Biochemist: A lone aspartate stands among the leucines, isoleucines and prolines of this site on a DUF6916 domain-containing protein from Methylobacter.

The target sequence: MNLSLEQASPLVGTNFTIHTQAGLIDLQLIDVAELPRRNIPEQFRTPLSLVFTGPPDILLLQDIYLVEHAELGQHQWLMGPILSINPGVNDNKLYYEIMFA

The starting nanobody: QVQLQESGGGLVQAGGSLRLSCAASGNIYRFWYMGWYRQAPGKERELVAGIIIDGQTDYADSVKGRFTISRDNAKNTVYLQMNSLKPEDTAVYYCAVKAVSPDDGVRLYEYWGQGTQVTVSS

A model of the two together, with the target as the first chain:
Amino acid sequence: MNLSLEQASPLVGTNFTIHTQAGLIDLQLIDVAELPRRNIPEQFRTPLSLVFTGPPDILLLQDIYLVEHAELGQHQWLMGPILSINPGVNDNKLYYEIMFA
Amino acid sequence: QVQLQESGGGLVQAGGSLRLSCAASGNIYRFWYMGWYRQAPGKERELVAGIIIDGQTDYADSVKGRFTISRDNAKNTVYLQMNSLKPEDTAVYYCAVKAVSPDDGVRLYEYWGQGTQVTVSS
């Protein structure tokens, strides 16, 4: 699926279910943004970033995951952990990014 | 179990430099996050700098531009290069790591070092 800003933006605040070998893990979508085009040839899309939060005691290392959402269905997407987008705030959460390029 | 070995602390004059090291060892754990924290007498422990396995970093505002965190993934070692030291940097510096268990590949554990003293004289 080639997800667009317009498709993803309404989903902020909703849960995405990640299928893992340890079971189902819910992550919450907290931010959707297009990223700057940097020397990207015109035939490639503007990058789209989706940022999620998850439980503080479960870490999903970078991998391709089966990701499920009620509005989008099931997809295999590359996702990896990132540092908090709010530096200095101890909210006891882990952060993840899926990027569409 | 994970073990952490800190080194590199000591006494230094203001304006000087120190380099802290922390080597992490343990079963086949994956060390995703490595960081440095500090605690001065009578104060709460605070973040100094953190780095994750792909190289993203975070710094406390008070040390930006003066301190640099780096890691060697092959040695599971994190470093803190501290330049332009000030008396206010005097504290016990603690290494912390967050590691993923080899058993299930997802459970996150946190481990702390014993700390190393850094003293900056005026």
């Amino acid at each position: 699926m080639n997800l667009s800003l317009e498709q993803a933006s309404p989903l902020v605040g909703t849960n995405f279910t990640i299928h893992t070998q340890a079971g189902l893990i819910d992550l919450q979508l907290i931010d959707v943004a297009e990223l700057p085009r940097r020397n990207i040839p015109e035939q490639f899309r503007t990058p789209l970033s989706l940022v999620f939060t998850g439980p503080p005691d479960i870490l999903l290392l970078q991998d391709i995951y089966l990701v499920e959402h009620a509005e989008l269905g099931q997809h295999q997407w590359l996702m990896g952990p990132i540092l908090s987008i709010n530096p200095g705030v101890n909210d006891n959460k882990l952060y993840y990014e899926i990027m569409f390029a | 179990q994970v073990q952490l070995q800190e080194s590199g602390g000591g006494l230094v004059q203001a304006g000087g430099s120190l380099r802290l090291s922390c080597a992490a060892s343990g079963n086949i754990y994956r060390f995703w996050y490595m960081g440095w924290y500090r605690q001065a007498p009578g104060k709460e422990r605070e973040l100094v700098a953190g780095i994750i396995i792909d190289g993203q970093t975070d710094y406390a505002d008070s040390v930006k531009g003066r301190f640099t965190i780096s890691r060697d993934n092959a040695k599971n070692t994190v470093y803190l290069q501290m330049n332009s030291l000030k008396p206010e940097d005097t504290a016990v510096y603690y290494c912390a790591v967050k590691a993923v268990s080899p058993d299930d590949g997802v459970r996150l554990y946190e481990y702390w070092g014993q700390g190393t003293q850094v003293t900056v004289s005026s």

How do they meet?

Structural biologist: All structures and effects on binding here come from prediction, not from laboratory measurement. Numbering sequentially along each chain, the binder's CDR3 runs beside the target loop carrying that aspartate, Asp57, and Leu59. Trp32 of CDR1 rests on the target's Leu59, Pro81 and Leu94, while Tyr33 and CDR2 gather around target Leu83.

Biochemist: Take Asp58→Glu in CDR2 and Val106→Ile in CDR3. The aspartate touches target Pro87, and the valine makes a backbone hydrogen bond with target Leu59. Does this variant retain less affinity?

Structural biologist: No, it is predicted to hold more, and becomes the working design. Glu58 lies against target Leu83, while Ile106 keeps the bond and reaches target Ala22 and Ile58. Extra nonpolar contact probably helps, though either change could be responsible.

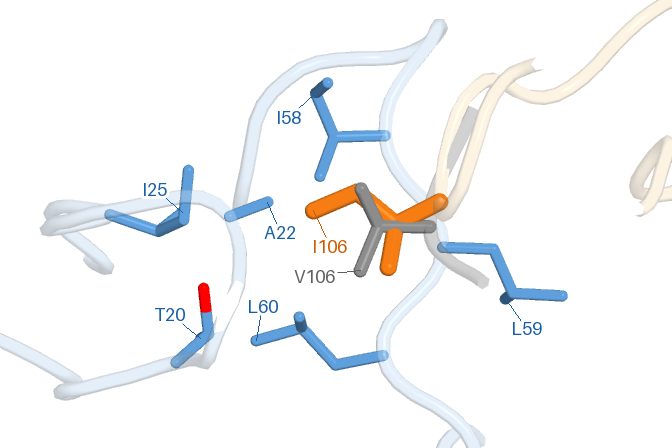
Val106→Ile, with the old side chain gray, the new one orange, and target residues including Ala22, Ile58 and Leu59 blue. The close-ups each come from a single predicted structure, whose polar contacts are dashed; only those that persist from model to model count as bonds in the text.

Biochemist: Ile53 in CDR2 and Ser101 in CDR3 have no lasting target contact. Would ordering Ile53→Thr with Ser101→Arg give me a better binder?

Structural biologist: No, a worse one by prediction. Neither new residue engages the target, and binder Arg107 even adds contact with target Asp57, so the contacts don't explain it.

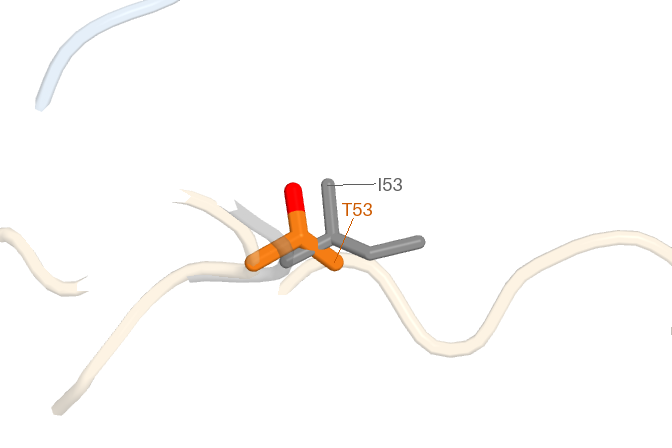
Ile53→Thr, with no target residue near enough to draw.

Biochemist: Consider Glu58→Asn, Ile106→Ser and Arg107→Lys. The old residues contact target Leu83, Ala22 and Ile58, and the arginine forms a salt bridge with Asp57. Would binding rise or fall?

Structural biologist: Fall steeply, most likely. No reliable complex emerges. Shortening three interface side chains may remove too much at once.

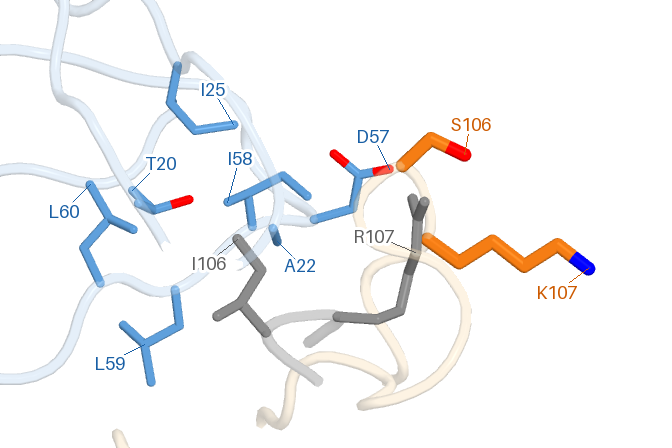
Ile106→Ser and Arg107→Lys overlaid on the earlier pose, near target Ala22, Asp57 and Ile58.

Biochemist: What about Ile106→Leu with Leu108→Phe? Ile106 meets target Ala22 and Ile58; Leu108 in CDR3 bonds backbone to backbone with target Asp57 and nestles against it, Leu59 and Leu94. Is affinity lost?

Structural biologist: Yes, a great deal in the model, and the pose is uncertain. Both replacements are hydrophobic, so shifted branching or the ring's bulk may be the trouble.

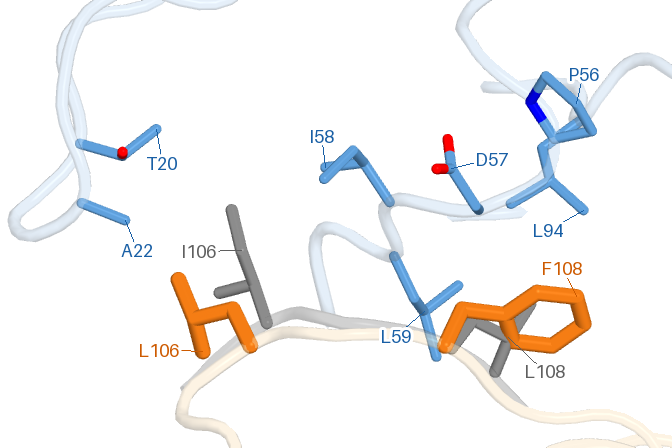
Leu108→Phe and Ile106→Leu overlaid on the earlier pose, near target Asp57, Ile58, Leu59 and Leu94.

Biochemist: Tyr29 in CDR1 has no stable contact, and Arg107 pairs with target Asp57. Would Tyr29→Phe plus Arg107→Lys be a better binder to order?

Structural biologist: No, the prediction is for an equivalent one, so the working design stays. Phe29 remains out of contact and Lys107 keeps the salt bridge, suggesting either positive group serves.

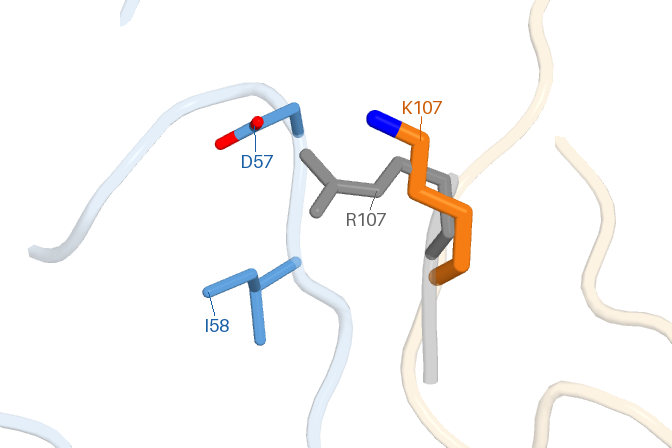
Arg107→Lys beside target Asp57 and Ile58.

Biochemist: In CDR1, Arg30 grazes target Leu61 and Tyr33 leans on target Leu83. Would Arg30→Leu with Tyr33→Asp raise or lower binding?

Structural biologist: The model expects a sharp drop and finds no convincing pose. Replacing a ring with a carboxylate beside a leucine is plausibly costly, but position 30 may contribute too.

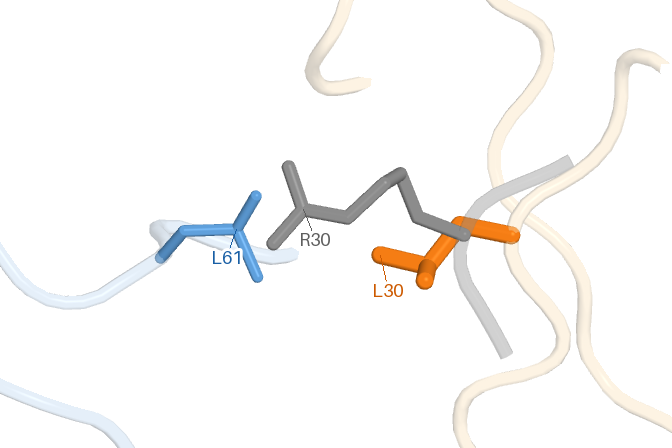
Arg30→Leu beside target Leu61.

Biochemist: Now Ile106→Asn with Arg107→Lys, at the residues that cover target Ala22 and Ile58 and pair with Asp57. Is less affinity retained?

Structural biologist: No, more is predicted, and this becomes the working design. Asn106 keeps only the backbone bond to target Leu59, and Lys107 merely brushes Asp57 and Ile58. Binder Trp32 trades target Leu94 for Ile82. With packing and a salt bridge lost, the contacts don't account for the gain.

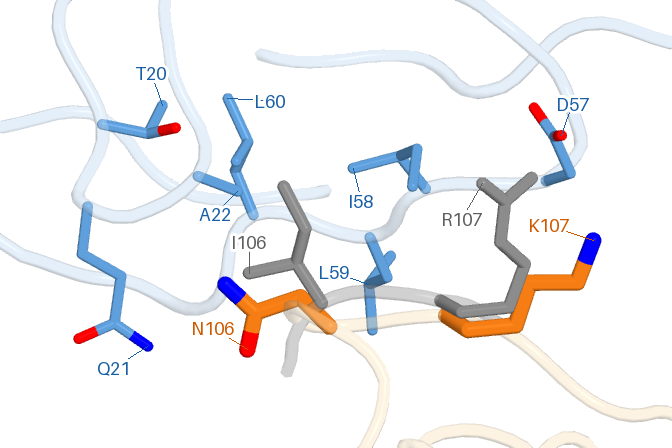
Ile106→Asn and Arg107→Lys near target Ala22, Asp57, Ile58 and Leu59.

Biochemist: Ile52 in CDR2 sits on target Leu83, and Lys107 skims target Asp57 and Ile58. Would ordering Ile52→Leu with Lys107→Leu improve things?

Structural biologist: No, expect a much worse binder. Leu52 adds target Ile82, while binder Trp32 leaves it and returns to Leu94. Leu107 touches as lightly as lysine did. Leu52 may displace the tryptophan, or positive charge near the aspartate may matter even without a salt bridge.

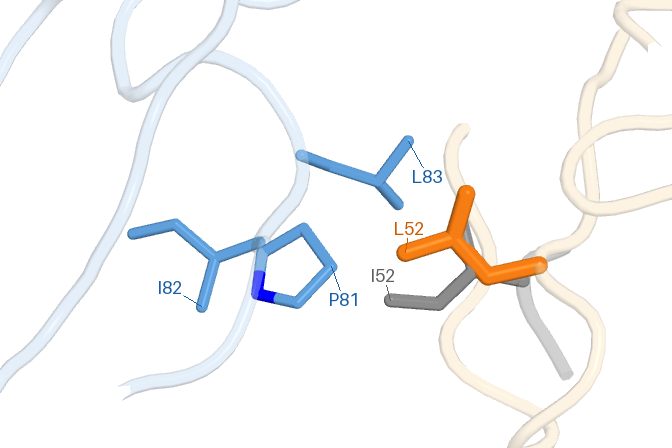
Ile52→Leu beside target Pro81, Ile82 and Leu83.

Biochemist: Take Tyr33→Phe, Ile52→Ser and Lys107→Tyr. The first two positions flank target Leu83, and the third lies near Asp57. Which way would binding move?

Structural biologist: Far down, most likely, with no dependable pose. Serine would cover less of Leu83, though the lost hydroxyl at 33 and charge at 107 are also suspects.

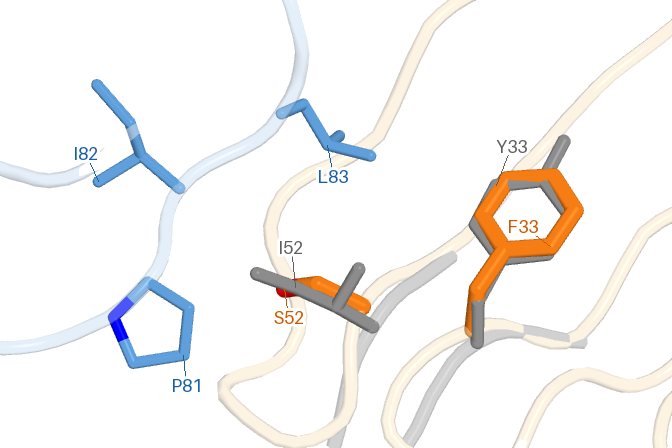
Ile52→Ser and Tyr33→Phe overlaid on the earlier pose, near target Pro81, Ile82 and Leu83.

Biochemist: What of Ile28→Asn, Tyr29→Phe and Asn106→Ile? The two CDR1 residues make no regular contact, and Asn106 has its backbone bond to target Leu59. Does affinity drop?

Structural biologist: No, it rises in the prediction, giving a new working design. Asn28 and Phe29 stay out of contact. Ile106 keeps the bond and settles among target Ala22, Ile25, Ile58 and Leu60. Binder Trp32 gains target Leu61, and binder Leu108 gains target Ile58. Filling that nonpolar patch looks useful, but isoleucine was here before with fewer contacts, so the accompanying changes may help seat it.

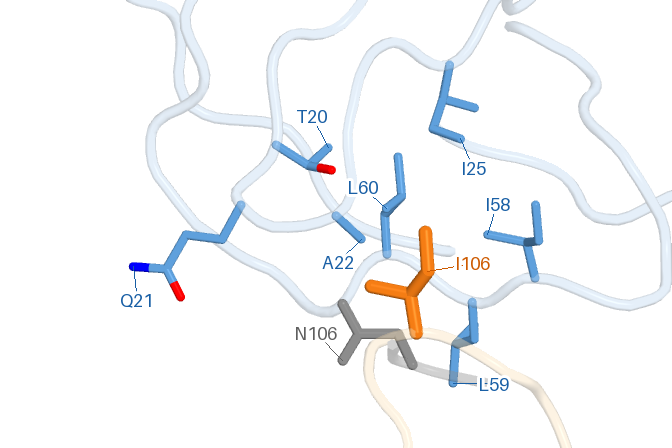
Asn106→Ile among target Ala22, Ile25, Ile58 and Leu60.

Biochemist: Trp32 now spans target Leu59, Leu61, Pro81 and Ile82. Ile52 touches target Leu83, and Val100 in CDR3 meets target Leu59 and Leu61. Would Trp32→Met, Ile52→Val and Val100→Tyr make a better order?

Structural biologist: No, a far weaker binder is predicted, with no settled pose. Methionine probably cannot match the broad indole ring, and tyrosine may crowd the valine's space.

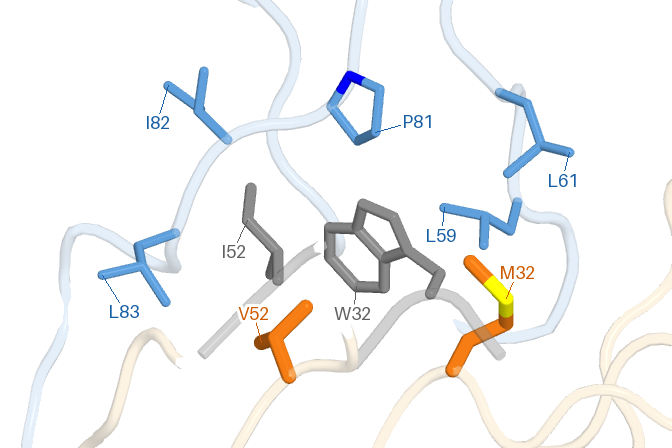
Trp32→Met and Ile52→Val near target Leu59, Leu61, Pro81, Ile82 and Leu83.

Biochemist: Suppose Tyr33→Phe, Ile106→Phe and Leu108→Phe. Tyr33 contacts target Leu83, Ile106 the patch around Ala22, and Leu108 the target's Asp57, Ile58, Leu59 and Leu94. Is binding raised or lowered?

Structural biologist: Greatly lowered, the model suggests, and the binder cannot be placed reliably. Two rings may be too bulky where CDR3 hugs the target's backbone.

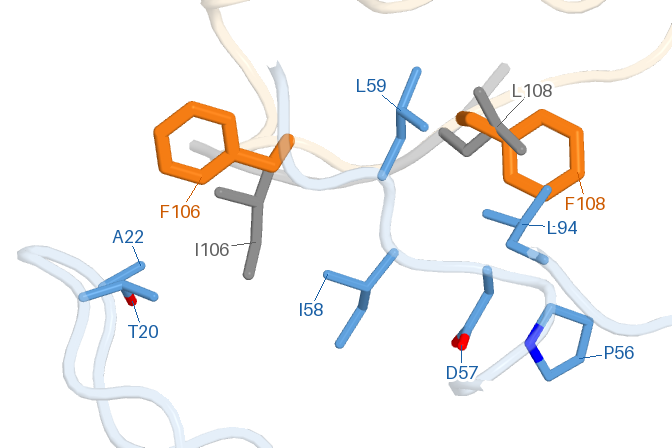
Ile106→Phe and Leu108→Phe near target Ala22, Asp57, Leu59 and Leu94.

Biochemist: And Ile106→Thr with Leu108→Phe, at those same contacts on either side of target Ile58? Is less affinity kept?

Structural biologist: Yes, much less is predicted, again without a trustworthy pose. Threonine preserves isoleucine's branching with less nonpolar surface. Phe108 has now accompanied three different residues at 106, which casts suspicion on the ring.

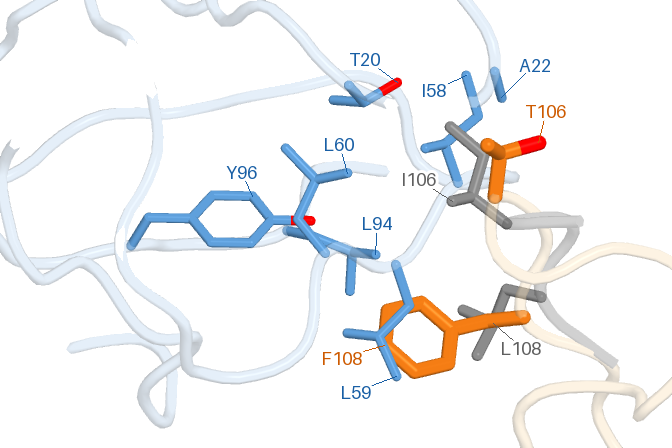
Leu108→Phe and Ile106→Thr overlaid on the earlier pose, near target Ile58, Leu59 and Leu94.

Biochemist: Arg30 rests on target Leu61. Gln56 in CDR2 touches target Leu83 and hydrogen-bonds to its backbone, and Leu108 bonds to target Asp57. Would ordering Arg30→Lys, Gln56→Arg and Leu108→Phe get me something better?

Structural biologist: No, something much worse in the model. Lys30 hardly reaches Leu61, and Arg56 abandons Leu83 for a salt bridge with target Glu97. Phe108 keeps the leucine's packing and adds target Pro56, but loses the backbone bond. The new contacts apparently cannot repay two lost hydrogen bonds.

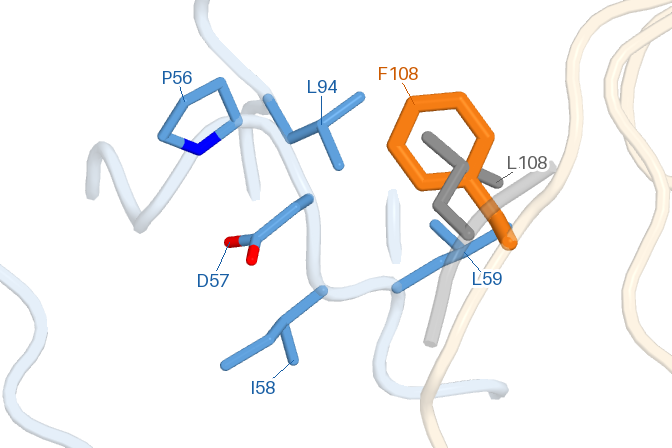
Leu108→Phe beside target Pro56, Asp57, Ile58, Leu59 and Leu94.

Biochemist: Consider Glu58→Met, Ile106→Leu and Leu108→Lys, at positions facing target Leu83, Ala22 and Leu94 respectively. Would binding go up or down?

Structural biologist: Down a long way, most likely, with no credible complex. Lysine would put charge between target Leu59 and Leu94, a plausible penalty, though it isn't tested alone.

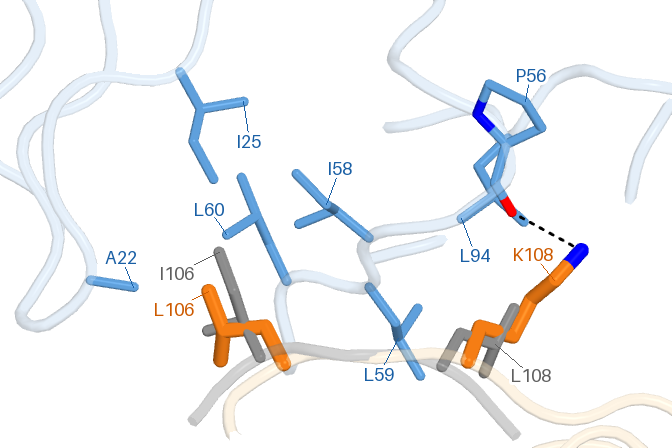
Ile106→Leu and Leu108→Lys near target Ala22, Ile58, Leu59 and Leu94.

Biochemist: Tyr33 and Glu58 both touch target Leu83, and Ile106 fills its nonpolar patch. Do Tyr33→Phe, Glu58→Lys and Ile106→Glu leave less affinity?

Structural biologist: Yes, far less by prediction. Phe33 stays on Leu83, but Lys58 leaves to hydrogen-bond with the backbone of target Val89. Glu106 keeps its backbone bond and packs only against target Leu60. Binder Trp32 loses target Leu61 and Ile82 while regaining Leu94. Since neutral asparagine was tolerated at 106, charge may matter more there than polarity.

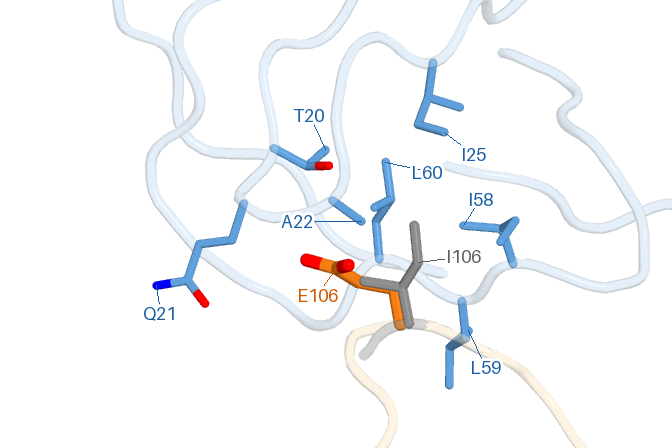
Ile106→Glu among target Ala22, Ile25, Ile58 and Leu60.

Biochemist: Arg30 lies on target Leu61, and Leu108 against target Asp57, Ile58, Leu59 and Leu94. Would Arg30→Gly with Leu108→Arg be a better binder to order?

Structural biologist: No, the forecast is much weaker binding and an unresolved pose. Glycine has no side chain to offer Leu61, and arginine probably suits the leucine-lined spot poorly despite the nearby aspartate.

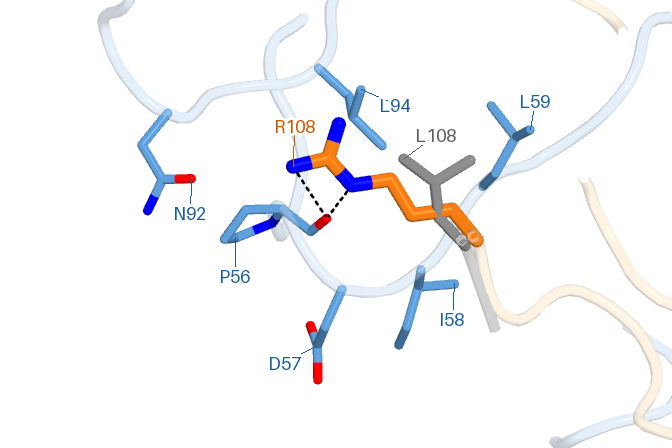
Leu108→Arg near target Asp57, Ile58, Leu59 and Leu94.

Biochemist: Which design comes out best overall?

Structural biologist: The working design, carrying Ile28→Asn, Tyr29→Phe, Asp58→Glu, Val106→Ile and Arg107→Lys. Its predicted binding is far better than the starting nanobody's, with moderate confidence in the interface.

Its sequence: QVQLQESGGGLVQAGGSLRLSCAASGNNFRFWYMGWYRQAPGKERELVAGIIIDGQTEYADSVKGRFTISRDNAKNTVYLQMNSLKPEDTAVYYCAVKAVSPDDGIKLYEYWGQGTQVTVSS

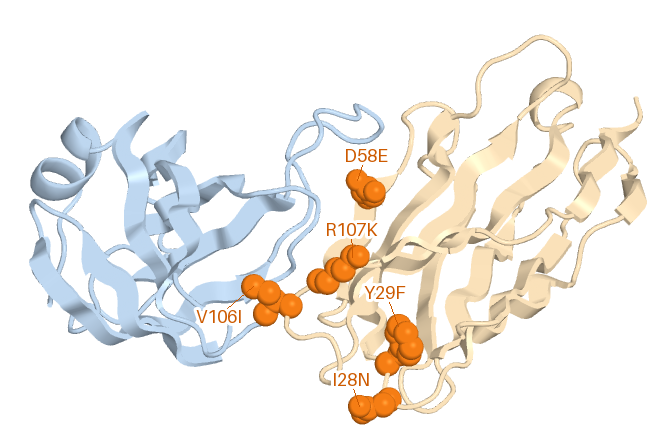
The whole final complex, with the target pale blue, the binder pale orange and side chains that differ from the start as orange spheres.

Biochemist: So what does this target want from a binder?

Structural biologist: The predictions favor closely fitted nonpolar side chains, anchored by backbone hydrogen bonds from binder positions 106 and 108 to target Leu59 and Asp57. They favor leucine at 108 and isoleucine at 106, although asparagine can serve at 106. Position 107 suits lysine or arginine, without needing a firm salt bridge.

Across the target's Leu59, Leu61, Pro81 and Ile82, they favor the binder's broad Trp32, supported by compact Val100 and by Arg30. The binder's Tyr33, Ile52, Gln56 and Glu58 surround target Leu83, with the glutamine bonding to its backbone, and framework Leu47 covers target Pro87 and Gly88.

They disfavor rings or charges at 106 and 108, an uncharged 107, and smaller residues at 32, 33 or 52. Every variant combines changes, so these preferences are inferences, and an added contact does not by itself mean better predicted binding.